# Substitutions in an antibody Fv against a DUF7574 protein

The target is a DUF7574 domain-containing protein from a marine sediment metagenome, and the sequence may represent just one domain.

Target: MAGNIYYSPEDFGLKVFAMAEKEPDYDFSMFVVWVDGEGMLFYAEDSGCSCPSPFEDIRHITQLLRIGDDRFGLESFYQTLSAWKEWNEGVSTDYLRRKVREHMEKRSG

Starting Fv: VH: EVQLQQSGPVLVKPGASVKISCKASGYTDEDDSMHWVRQSNGKSLEWIGRIDTEDGSASYKHNFKDKASLTVDKSSSTAYMELHSLTSEDSAVYYCARDWHEYWGQGTTLTVSS VL: QAVVTQESALTTSPGETVTLTCRSSTGAVINGHDMNWVQEKPDHLFTGLIAGDTNRVPGVPARFSGSLIGDKAALTITGAQTEDEAIYFCALIGHSLDVFGGGTKLTVL

This is the structural model for those sequences.
């Protein structure tokens, strides 16, 4: 039985690659990017009160969104991240965007 | 390559405000932030805040929220930091930095003295 | 808030290998956050050395390498040279704010 995908990503063959998160208050909001052993990137966002663990409803890697190797996949990721940032003002996503961009450039080369 | 040129040293009296500029050249179109950092007494570095060079949104360390105001002028590739209500404790060297501290300006020395 | 801790001072000799360490009080290095390394030389000359824990900034000599050792980020200088005498800062790249360590003064005698 796999553990939590954020706290034990290795149970899914993943590592946490990059993330952005709102400073904790009475709730949490986070955007996480994972990487597998082949260099594929997967992402999801989650939010809630401080009681439940983040991402506790994710039991399979197929429940994550994947960044495809084409321009469309990367544009979908940016659109999703930008939408998340609109609800999480004050949180910078610039570093996360840079890491993903640089990683995807290496893959296409 | 990225190069950052800051405005020159400033000597002011307590209570004044100053505006420090940081002009970038060799810039790419990437979504990078301009960071501001100060060094007091030649010792530790304090991160002040960052500003997104595309949309102008800024984030500040809590203790600088009332001290600093960050802006950017995209047409001139110049970022600005305005410092308010200066005291002698604000005397320091102030730096702009890009690409998460990979590239640094030369520093702007601020002296607040009566 | 995170506190980033570094050795205050280290002494080495030309040709020796020296390792500087950097630890976040929150353990954020293993949660998808990066630790970057910066060198300060005399006359306030700041130069980025390592980004993303391990990636050497273009133009940085090959004797500088970054790594993760347990819960610490490490900067290793293999074959230290007299011009490496400097202050070395690490910076934790945070979600909404960045945190610098106190700096390590490296003396090369």
């Amino acid at each position: 039985m796999a553990g939590n995908i954020y706290y034990s990503p290795e149970d899914f063959g993943l590592k946490v690659f990059a993330m952005a998160e709102k400073e904790p208050d009475y709730d949490f909001s986070m955007f996480v990017v994972w990487v597998d052993g082949e260099g594929m990137l997967f992402y999801a966002e989650d939010s809630g009160c401080s009681c439940p663990s983040p991402f506790e409803d994710i039991r399979h890697i197929t429940q994550l969104l994947r960044i495809g190797d084409d321009r469309f996949g990367l544009e979908s990721f940016y659109q999703t991240l930008s939408a998340w940032k609109e609800w999480n003002e004050g949180v910078s996503t610039d570093y996360l965007r840079r890491k993903v961009r640089e990683h995807m450039e290496k893959r296409s080369g | 390559e990225v190069q950052l040129q800051q405005s020159g040293p400033v000597l002011v009296k307590p209570g004044a405000s100053v505006k420090i500029s940081c002009k970038a050249s060799g810039y790419t179109d990437e979504d990078d932030s301009m960071h501001w950092v100060r060094q007091s007494n030649g010792k530790s570095l304090e991160w002040i805040g960052r500003i997104d060079t595309e949309d102008g949104s800024a984030s500040y360390k809590h203790n600088f929220k009332d001290k600093a105001s960050l802006t950017v002028d995209k047409s001139s590739s110049t970022a600005y930091m305005e410092l308010h209500s200066l005291t002698s404790e604000d005397s320091a060297v102030y730096y702009c930095a890009r690409d998460w501290h990979e590239y640094w300006g030369q520093g702007t020395t601020l002296t607040v003295s009566s | 808030q995170a506190v980033v801790t570094q050795e205050s001072a280290l002494t080495t000799s030309p040709g020796e290998t020296v390792t500087l360490t950097c630890r976040s009080s929150t353990g954020a290095v293993i949660n998808g956050h990066d630790m970057n390394w910066v060198q300060e030389k005399p006359d306030h000359l700041f130069t980025g050395l390592i980004a993303g824990d391990t990636n050497r900034v273009p133009g940085v000599p090959a004797r500088f390498s970054g790594s993760l050792i347990g819960d610490k980020a490490a900067l290793t200088i293999t074959g230290a040279q007299t011009e490496d005498e400097a202050i070395y800062f690490c910076a934790l790249i945070g979600h909404s704010l960045d945190v610098f360590g106190g700096g390590t003064k490296l003396t090369v005698l």

All structures and binding outcomes here are computational estimates, and none has been measured. Numbering is sequential along each chain. Antibody residues are marked VH or VL, and unmarked residues belong to the target.

The starting Fv sits against a largely basic helical surface. VH Asp31 forms a salt bridge with Arg97, VH Asp32 and VH Glu102 with Arg98, and VH Asp52 and VH Asp55 with Lys85. VH Trp100 packs against Asp94, Tyr95 and Arg98, while the VL loops reach Tyr95, Lys99 and Glu21. This design is the first baseline. Each candidate is built on the baseline and replaces it only if predicted to be better.

## VH Ser59Gly

VH Ser59, in CDR-H2, hydrogen-bonds to the backbone of Gly90. The substitution is predicted to be harmless but no help, so the baseline stays. Glycine makes no lasting contact, which suggests that this bond contributes little.

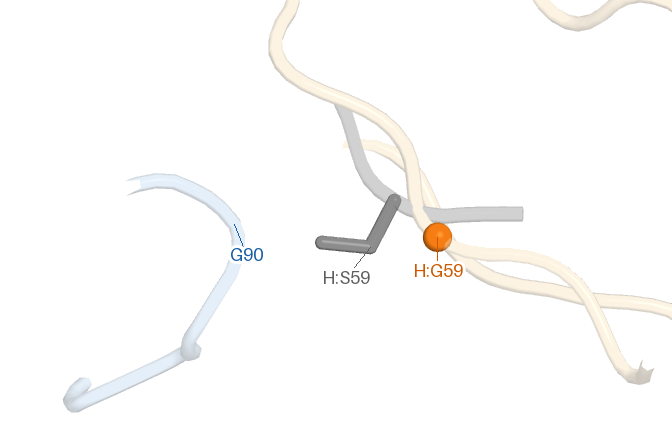
VH Ser59Gly beside Gly90, with the old side chain in gray, the new in orange and the target in blue. The close-ups each come from a single predicted structure, whose polar contacts are dashed; the description keeps to bonds found in a majority of the models.

## VH Arg50Lys + VH Asp55Glu + VL Asp34Ser

In CDR-H2, VH Arg50 rests against Ser92 and VH Asp55 pairs with Lys85. VL Asp34, in CDR-L1, hydrogen-bonds to Tyr95, forms a salt bridge with Lys99 and packs against both. The candidate is less likely to bind, by the model, and cannot be placed reliably on the target. Both VH substitutions keep their charge but change reach, while serine removes a charge. Any of the three could be responsible.

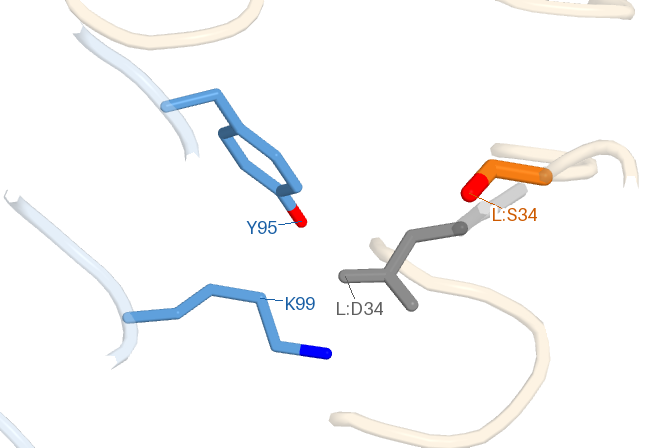
VL Asp34Ser overlaid on the baseline pose, near Tyr95 and Lys99.

## VL Asp34Asn

Here the partner of Tyr95 and Lys99 changes alone. The result is a predicted loss, with no dependable binding arrangement. Asparagine is about the size of aspartate but neutral, so this pose probably relies on the salt bridge to Lys99.

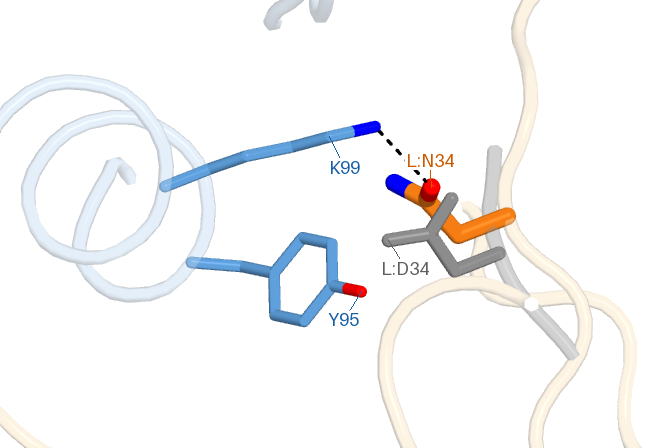
VL Asp34Asn with Tyr95 and Lys99.

## VH Ser57Thr

VH Ser57, in CDR-H2, only grazes Lys85. Threonine is predicted to be helpful, and this candidate becomes the baseline.

VH Thr57 hydrogen-bonds to Lys85 and packs against Ser92, plausibly because it keeps a hydroxyl while adding a methyl group. The whole pose shifts too. VH Arg50 gains a salt bridge with Asp94, while VL Asp34 stops packing against Lys99 and VL His95 against Glu21. The benefit may therefore come partly from reseating the Fv.

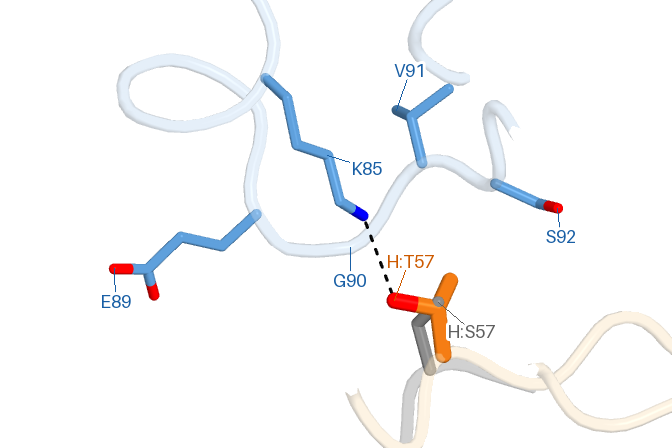
VH Ser57Thr near Lys85 and the Glu89–Ser92 loop, with the old binder overlaid on the new pose.

## VH Asp55Val + VH Thr57Leu + VL Asn31Val

VH Thr57 holds Lys85 and Ser92, whereas VH Asp55 now only brushes Lys85 and VL Asn31, in CDR-L1, lightly meets Val16. A large predicted loss follows, and the model finds no convincing pose. Three polar side chains have become hydrophobic. Losing the hydroxyl that binds Lys85 is a plausible cause, though it is not tested separately.

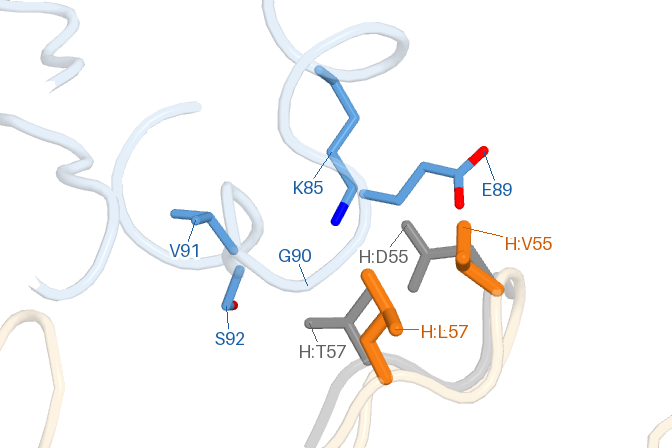
VH Thr57Leu + VH Asp55Val overlaid on the baseline pose, near Lys85 and Glu89–Ser92.

## VH Ser33Ile

VH Ser33, in CDR-H1, hydrogen-bonds to Asp94. With isoleucine, the Fv is far less likely to bind, by the model, and its placement becomes uncertain. A bulkier hydrocarbon side chain cannot donate that bond and probably crowds the carboxylate.

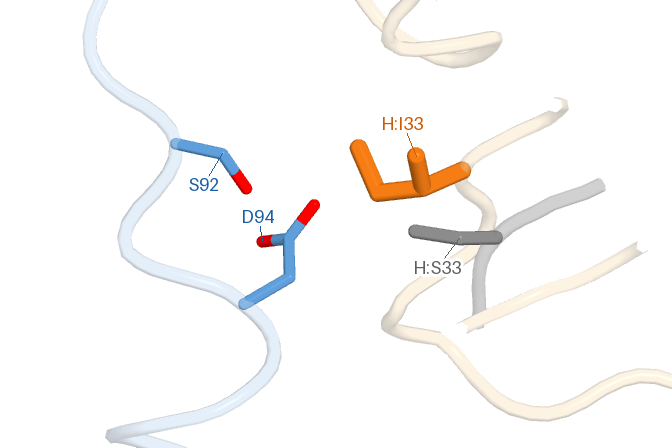
VH Ser33Ile with Ser92 and Asp94.

## VH Asp99Ala + VH Glu102Lys + VL Asp34Thr

In CDR-H3, VH Asp99 forms a salt bridge with Arg98, which VH Glu102 touches only lightly. VL Asp34 makes two hydrogen bonds with Tyr95, one involving backbone. The combination is predicted to be very harmful, and no reliable complex emerges. Removing three acids and adding a lysine probably suits this basic surface poorly, but the individual effects are unknown.

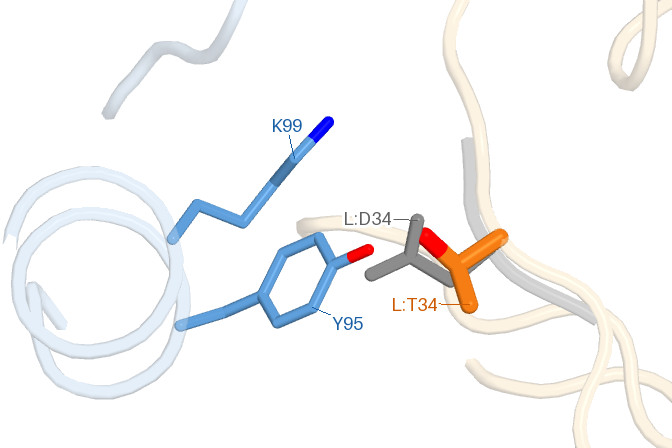
VL Asp34Thr overlaid on the baseline pose, near Tyr95 and Lys99.

## VL Asp34Asn with VH Thr57 present

In the current baseline, VL Asp34 hydrogen-bonds to Tyr95 but has no salt bridge with Lys99. This time asparagine is predicted to be neutral, and it is not carried forward.

VL Asn34 keeps both bonds to Tyr95 and adds one to Lys99, while VL Gly32 gains a backbone-to-backbone bond with Val16. With no salt bridge to lose, an amide apparently suffices. The same substitution can fare differently once the pose moves.

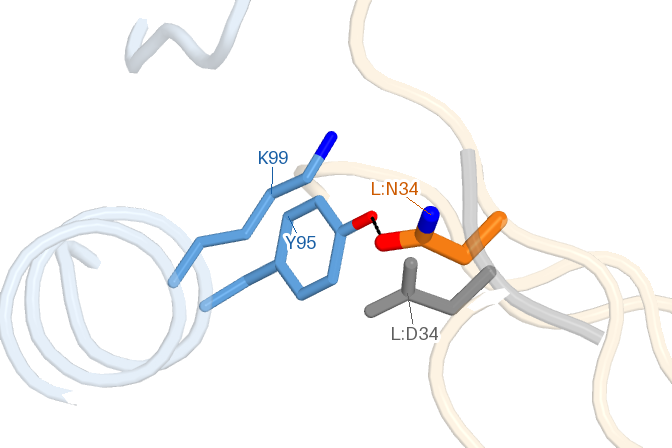
VL Asp34Asn in the VH Thr57 background, with Tyr95 and Lys99.

## VH Asp31Ile

VH Asp31, in CDR-H1, now forms a salt bridge with Arg101. Replacing it gives a predicted gain and a new baseline. VH Ile31 has no persistent target contact, so the contacts do not explain the improvement. The salt bridge appears dispensable, as solvent-exposed ion pairs often are.

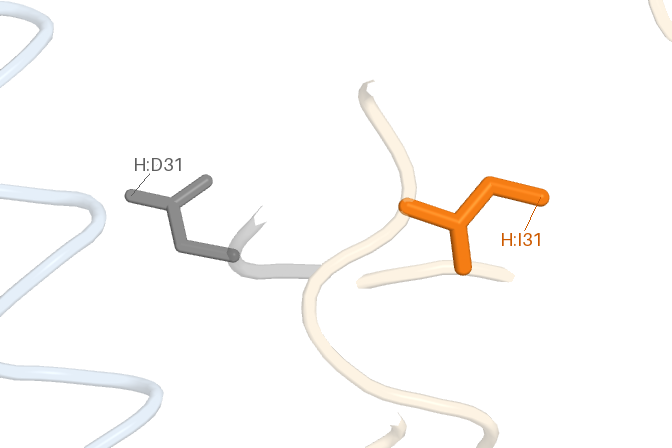
VH Asp31Ile with the old binder overlaid on the new pose and no target residue close enough to draw.

## VL Gly32Asp

VL Gly32, in CDR-L1, makes a backbone hydrogen bond with Lys99. The model rates the aspartate candidate much less likely to bind. VL Asp32 only skims Met19 and Tyr95, and the Lys99 bond is gone. The loop may need glycine's small size or backbone freedom, which a nearby opposite charge cannot make up for.

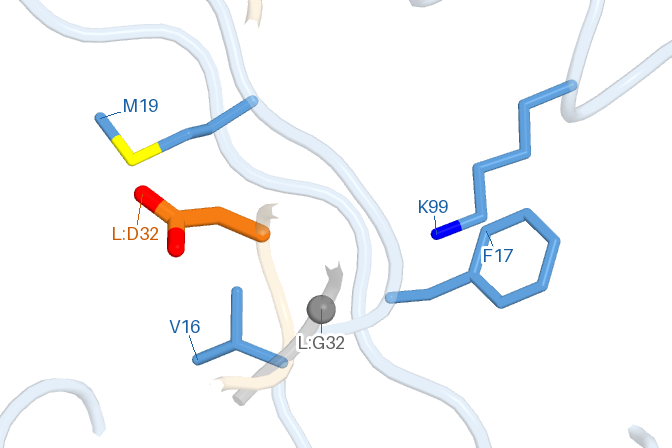
VL Gly32Asp among Val16, Phe17, Met19 and Lys99.

## VH Asp29Gln + VH Ile31Ser + VL Ile93Val

Neither CDR-H1 residue has a stable target contact, while VL Ile93, in CDR-L3, packs against Tyr95. This candidate is more likely to bind, by the model, and all three substitutions enter the baseline.

VL Val93 still packs against Tyr95, and the two VH positions remain out of steady contact. VL His95 gains packing with Ala20 and a hydrogen bond to Glu21. The smaller valine may let CDR-L3 settle against that strand, although the credit cannot be divided.

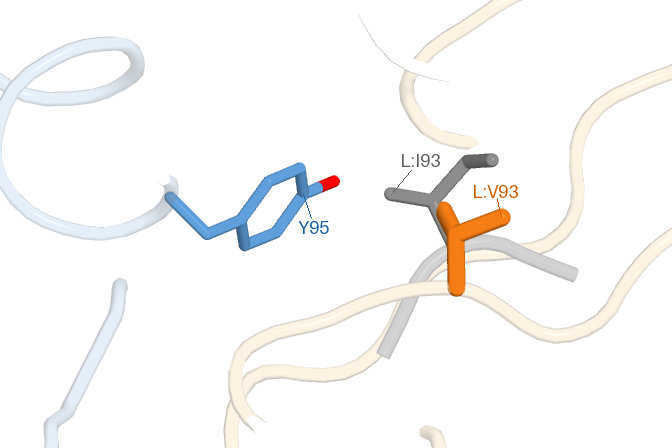
VL Ile93Val beside Tyr95.

## VH Asp32Trp + VH Thr57His + VL Asp34Glu

VH Asp32, in CDR-H1, forms salt bridges with Arg98 and Arg101. VH Thr57 bonds to Lys85 and packs against Gly90 and Ser92. VL Asp34 bonds to Tyr95 and again pairs with Lys99. The predicted loss is large, with no trustworthy pose. All three side chains grow and one charge disappears, so crowding and lost ion pairs are both possible causes.

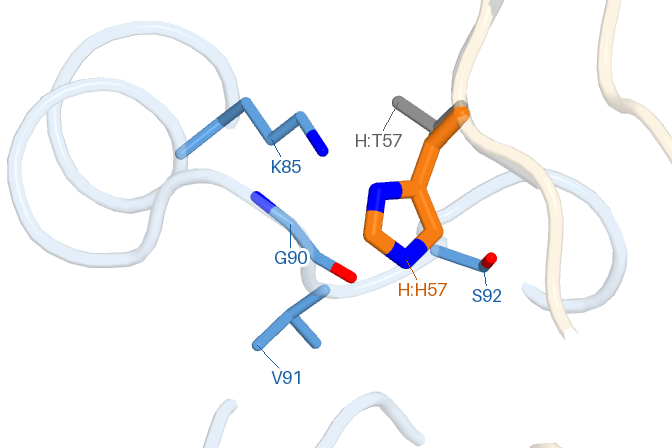
VH Thr57His overlaid on the baseline pose, near Lys85, Gly90, Val91 and Ser92.

## VH Arg50Lys

VH Arg50 packs against Asp94 and forms a salt bridge with it. Lysine alone is predicted to be very harmful, leaving the Fv without a well-defined placement. Since the charge is unchanged, arginine's longer reach and flat, multi-donor guanidinium group probably matter.

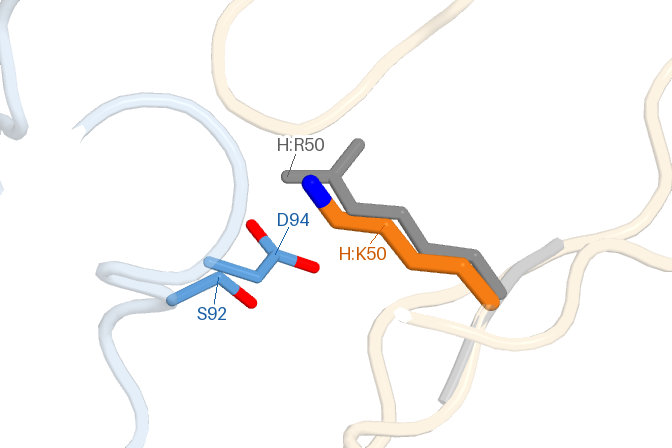
VH Arg50Lys overlaid on the baseline pose, near Ser92 and Asp94.

## VH Arg50Leu + VH Ser59Thr + VL Gly94Ala

VH Arg50 pairs with Asp94, VH Ser59 now hydrogen-bonds to Ser92, and VL Gly94, in CDR-L3, makes slight contact with Tyr95. By the model, binding becomes far less likely, and no credible pose is found. Leucine cannot pair with Asp94, a likely cause given the lysine result, though the two added methyl groups may contribute.

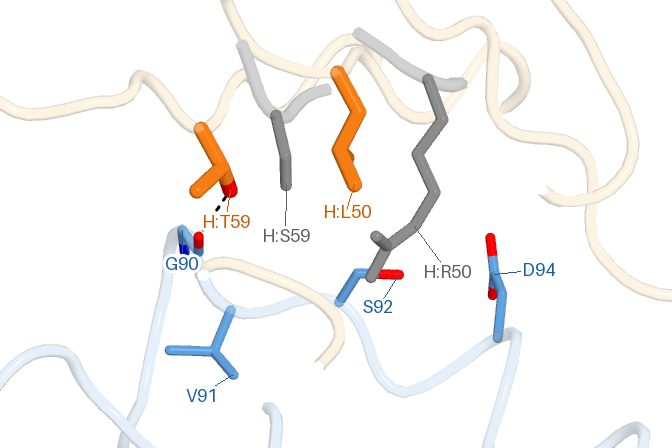
VH Arg50Leu + VH Ser59Thr near Gly90, Val91, Ser92 and Asp94.

## VH Asp32Lys + VH Asp52Gly + VH Asp55Met

VH Asp32 pairs with Arg98 and Arg101. In CDR-H2, VH Asp52 packs against Asp94 and pairs with Arg97, while VH Asp55 grazes Lys85. The outcome is a large predicted loss, with the complex left uncertain. Three acids vanish and a lysine appears where arginines lie, so a charge mismatch is a reasonable inference.

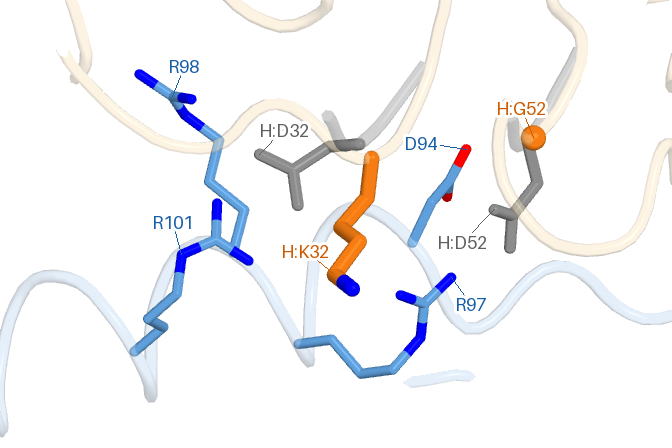
VH Asp32Lys + VH Asp52Gly overlaid on the baseline pose, near Asp94, Arg97, Arg98 and Arg101.

## VH Glu30Arg + VH Arg50Gln + VH Glu54Arg

VH Glu30, in CDR-H1, and VH Glu54, in CDR-H2, lightly touch Arg101 and Arg97 respectively, and VH Arg50 pairs with Asp94. Together the substitutions are predicted to be very harmful.

VH Arg30 makes a backbone hydrogen bond with Arg101 but sits near the like charge of Arg98. VH Gln50 bonds to Ser92 instead of Asp94, and VH Arg54 finds no lasting partner. VH Asp32 loses both salt bridges and VH Ser33 its bond to Asp94. A new backbone bond between VL Gly32 and Val16 apparently cannot offset this disruption.

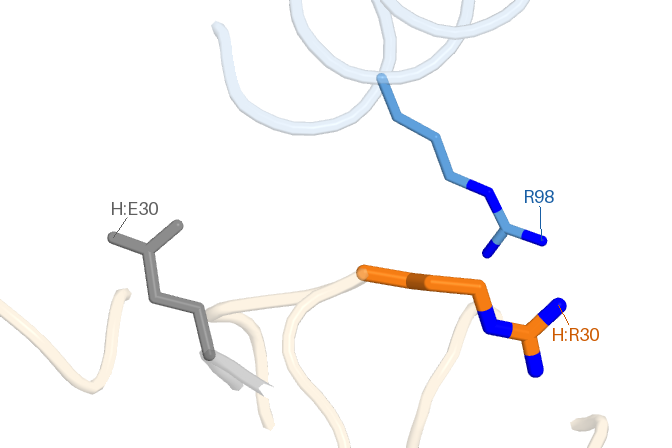
VH Glu30Arg near Arg98, with the old binder overlaid on the new pose.

## VH Asp99Gly + VL Ile30Thr + VL His33Tyr

VH Asp99 packs against Arg98 and forms a salt bridge with it, while the two CDR-L1 residues lack steady target contacts. The model predicts a gain, and all three substitutions are carried forward.

VH Gly99 only brushes Arg98, and neither new VL side chain settles on the target. Elsewhere, VH Ser31 gains a hydrogen bond to Arg101, VL Asn31 packs against Met19, and VL Gly32 makes a backbone bond with Lys99. VH Asp32 loses its salt bridge with Arg101. The benefit may come indirectly from loop adjustments, and no single substitution can claim it.

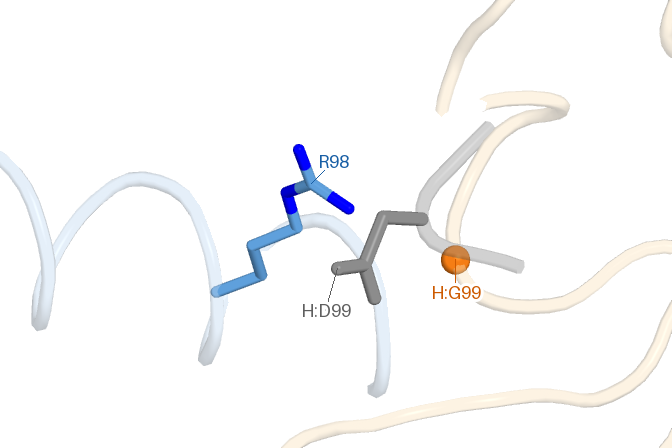
VH Asp99Gly beside Arg98.

## The resulting design

This last candidate is the best overall. It carries VH Asp29Gln + VH Asp31Ser + VH Ser57Thr + VH Asp99Gly + VL Ile30Thr + VL His33Tyr + VL Ile93Val. By the model, it is far more likely to bind than the starting Fv, and its interface is confidently predicted.

Final Fv: VH: EVQLQQSGPVLVKPGASVKISCKASGYTQESDSMHWVRQSNGKSLEWIGRIDTEDGTASYKHNFKDKASLTVDKSSSTAYMELHSLTSEDSAVYYCARGWHEYWGQGTTLTVSS VL: QAVVTQESALTTSPGETVTLTCRSSTGAVTNGYDMNWVQEKPDHLFTGLIAGDTNRVPGVPARFSGSLIGDKAALTITGAQTEDEAIYFCALVGHSLDVFGGGTKLTVL

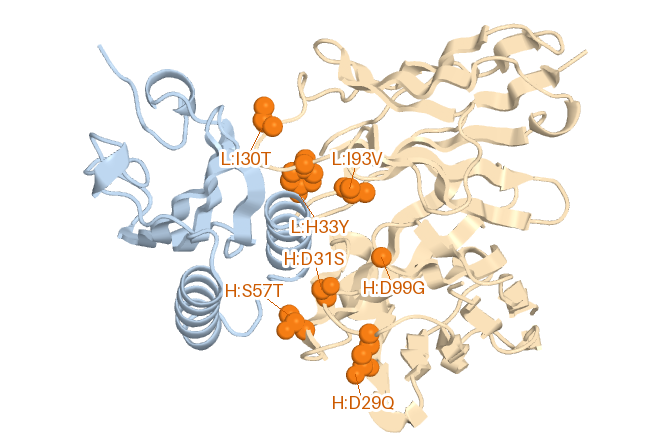
The final complex, with the target in pale blue, the binder in pale orange and side chains that differ from the start as orange spheres.

## What the predictions favor against this target

The predictions favor precise polar partners for Asp94: arginine at VH 50 and a small hydrogen-bond donor, serine, at VH 33. Threonine at VH 57 suits Lys85 and Ser92. VH Trp100 packs against Asp94, Tyr95 and Arg98 in both the starting and final designs, though it is never varied.

On the VL side, they favor glycine at 32 and aspartate at 34, facing Tyr95 and Lys99, with asparagine tolerated at 34 only in a pose lacking the salt bridge. A compact hydrophobic residue at VL 93 meets Tyr95, and VL His95 reaches the Met19–Glu21 strand.

Acids at VH 52, 54 and 102 complement Arg97 and Arg98, but not every salt bridge is needed, since designs without the acids at VH 31 and 99 are predicted to improve. The predictions argue against replacing VH Arg50, even with lysine, and against isoleucine at VH 33 or aspartate at VL 32. Less directly, because they appear only in combinations, bulky residues at VH 57 and new positive charges facing the target's arginines also look worth avoiding.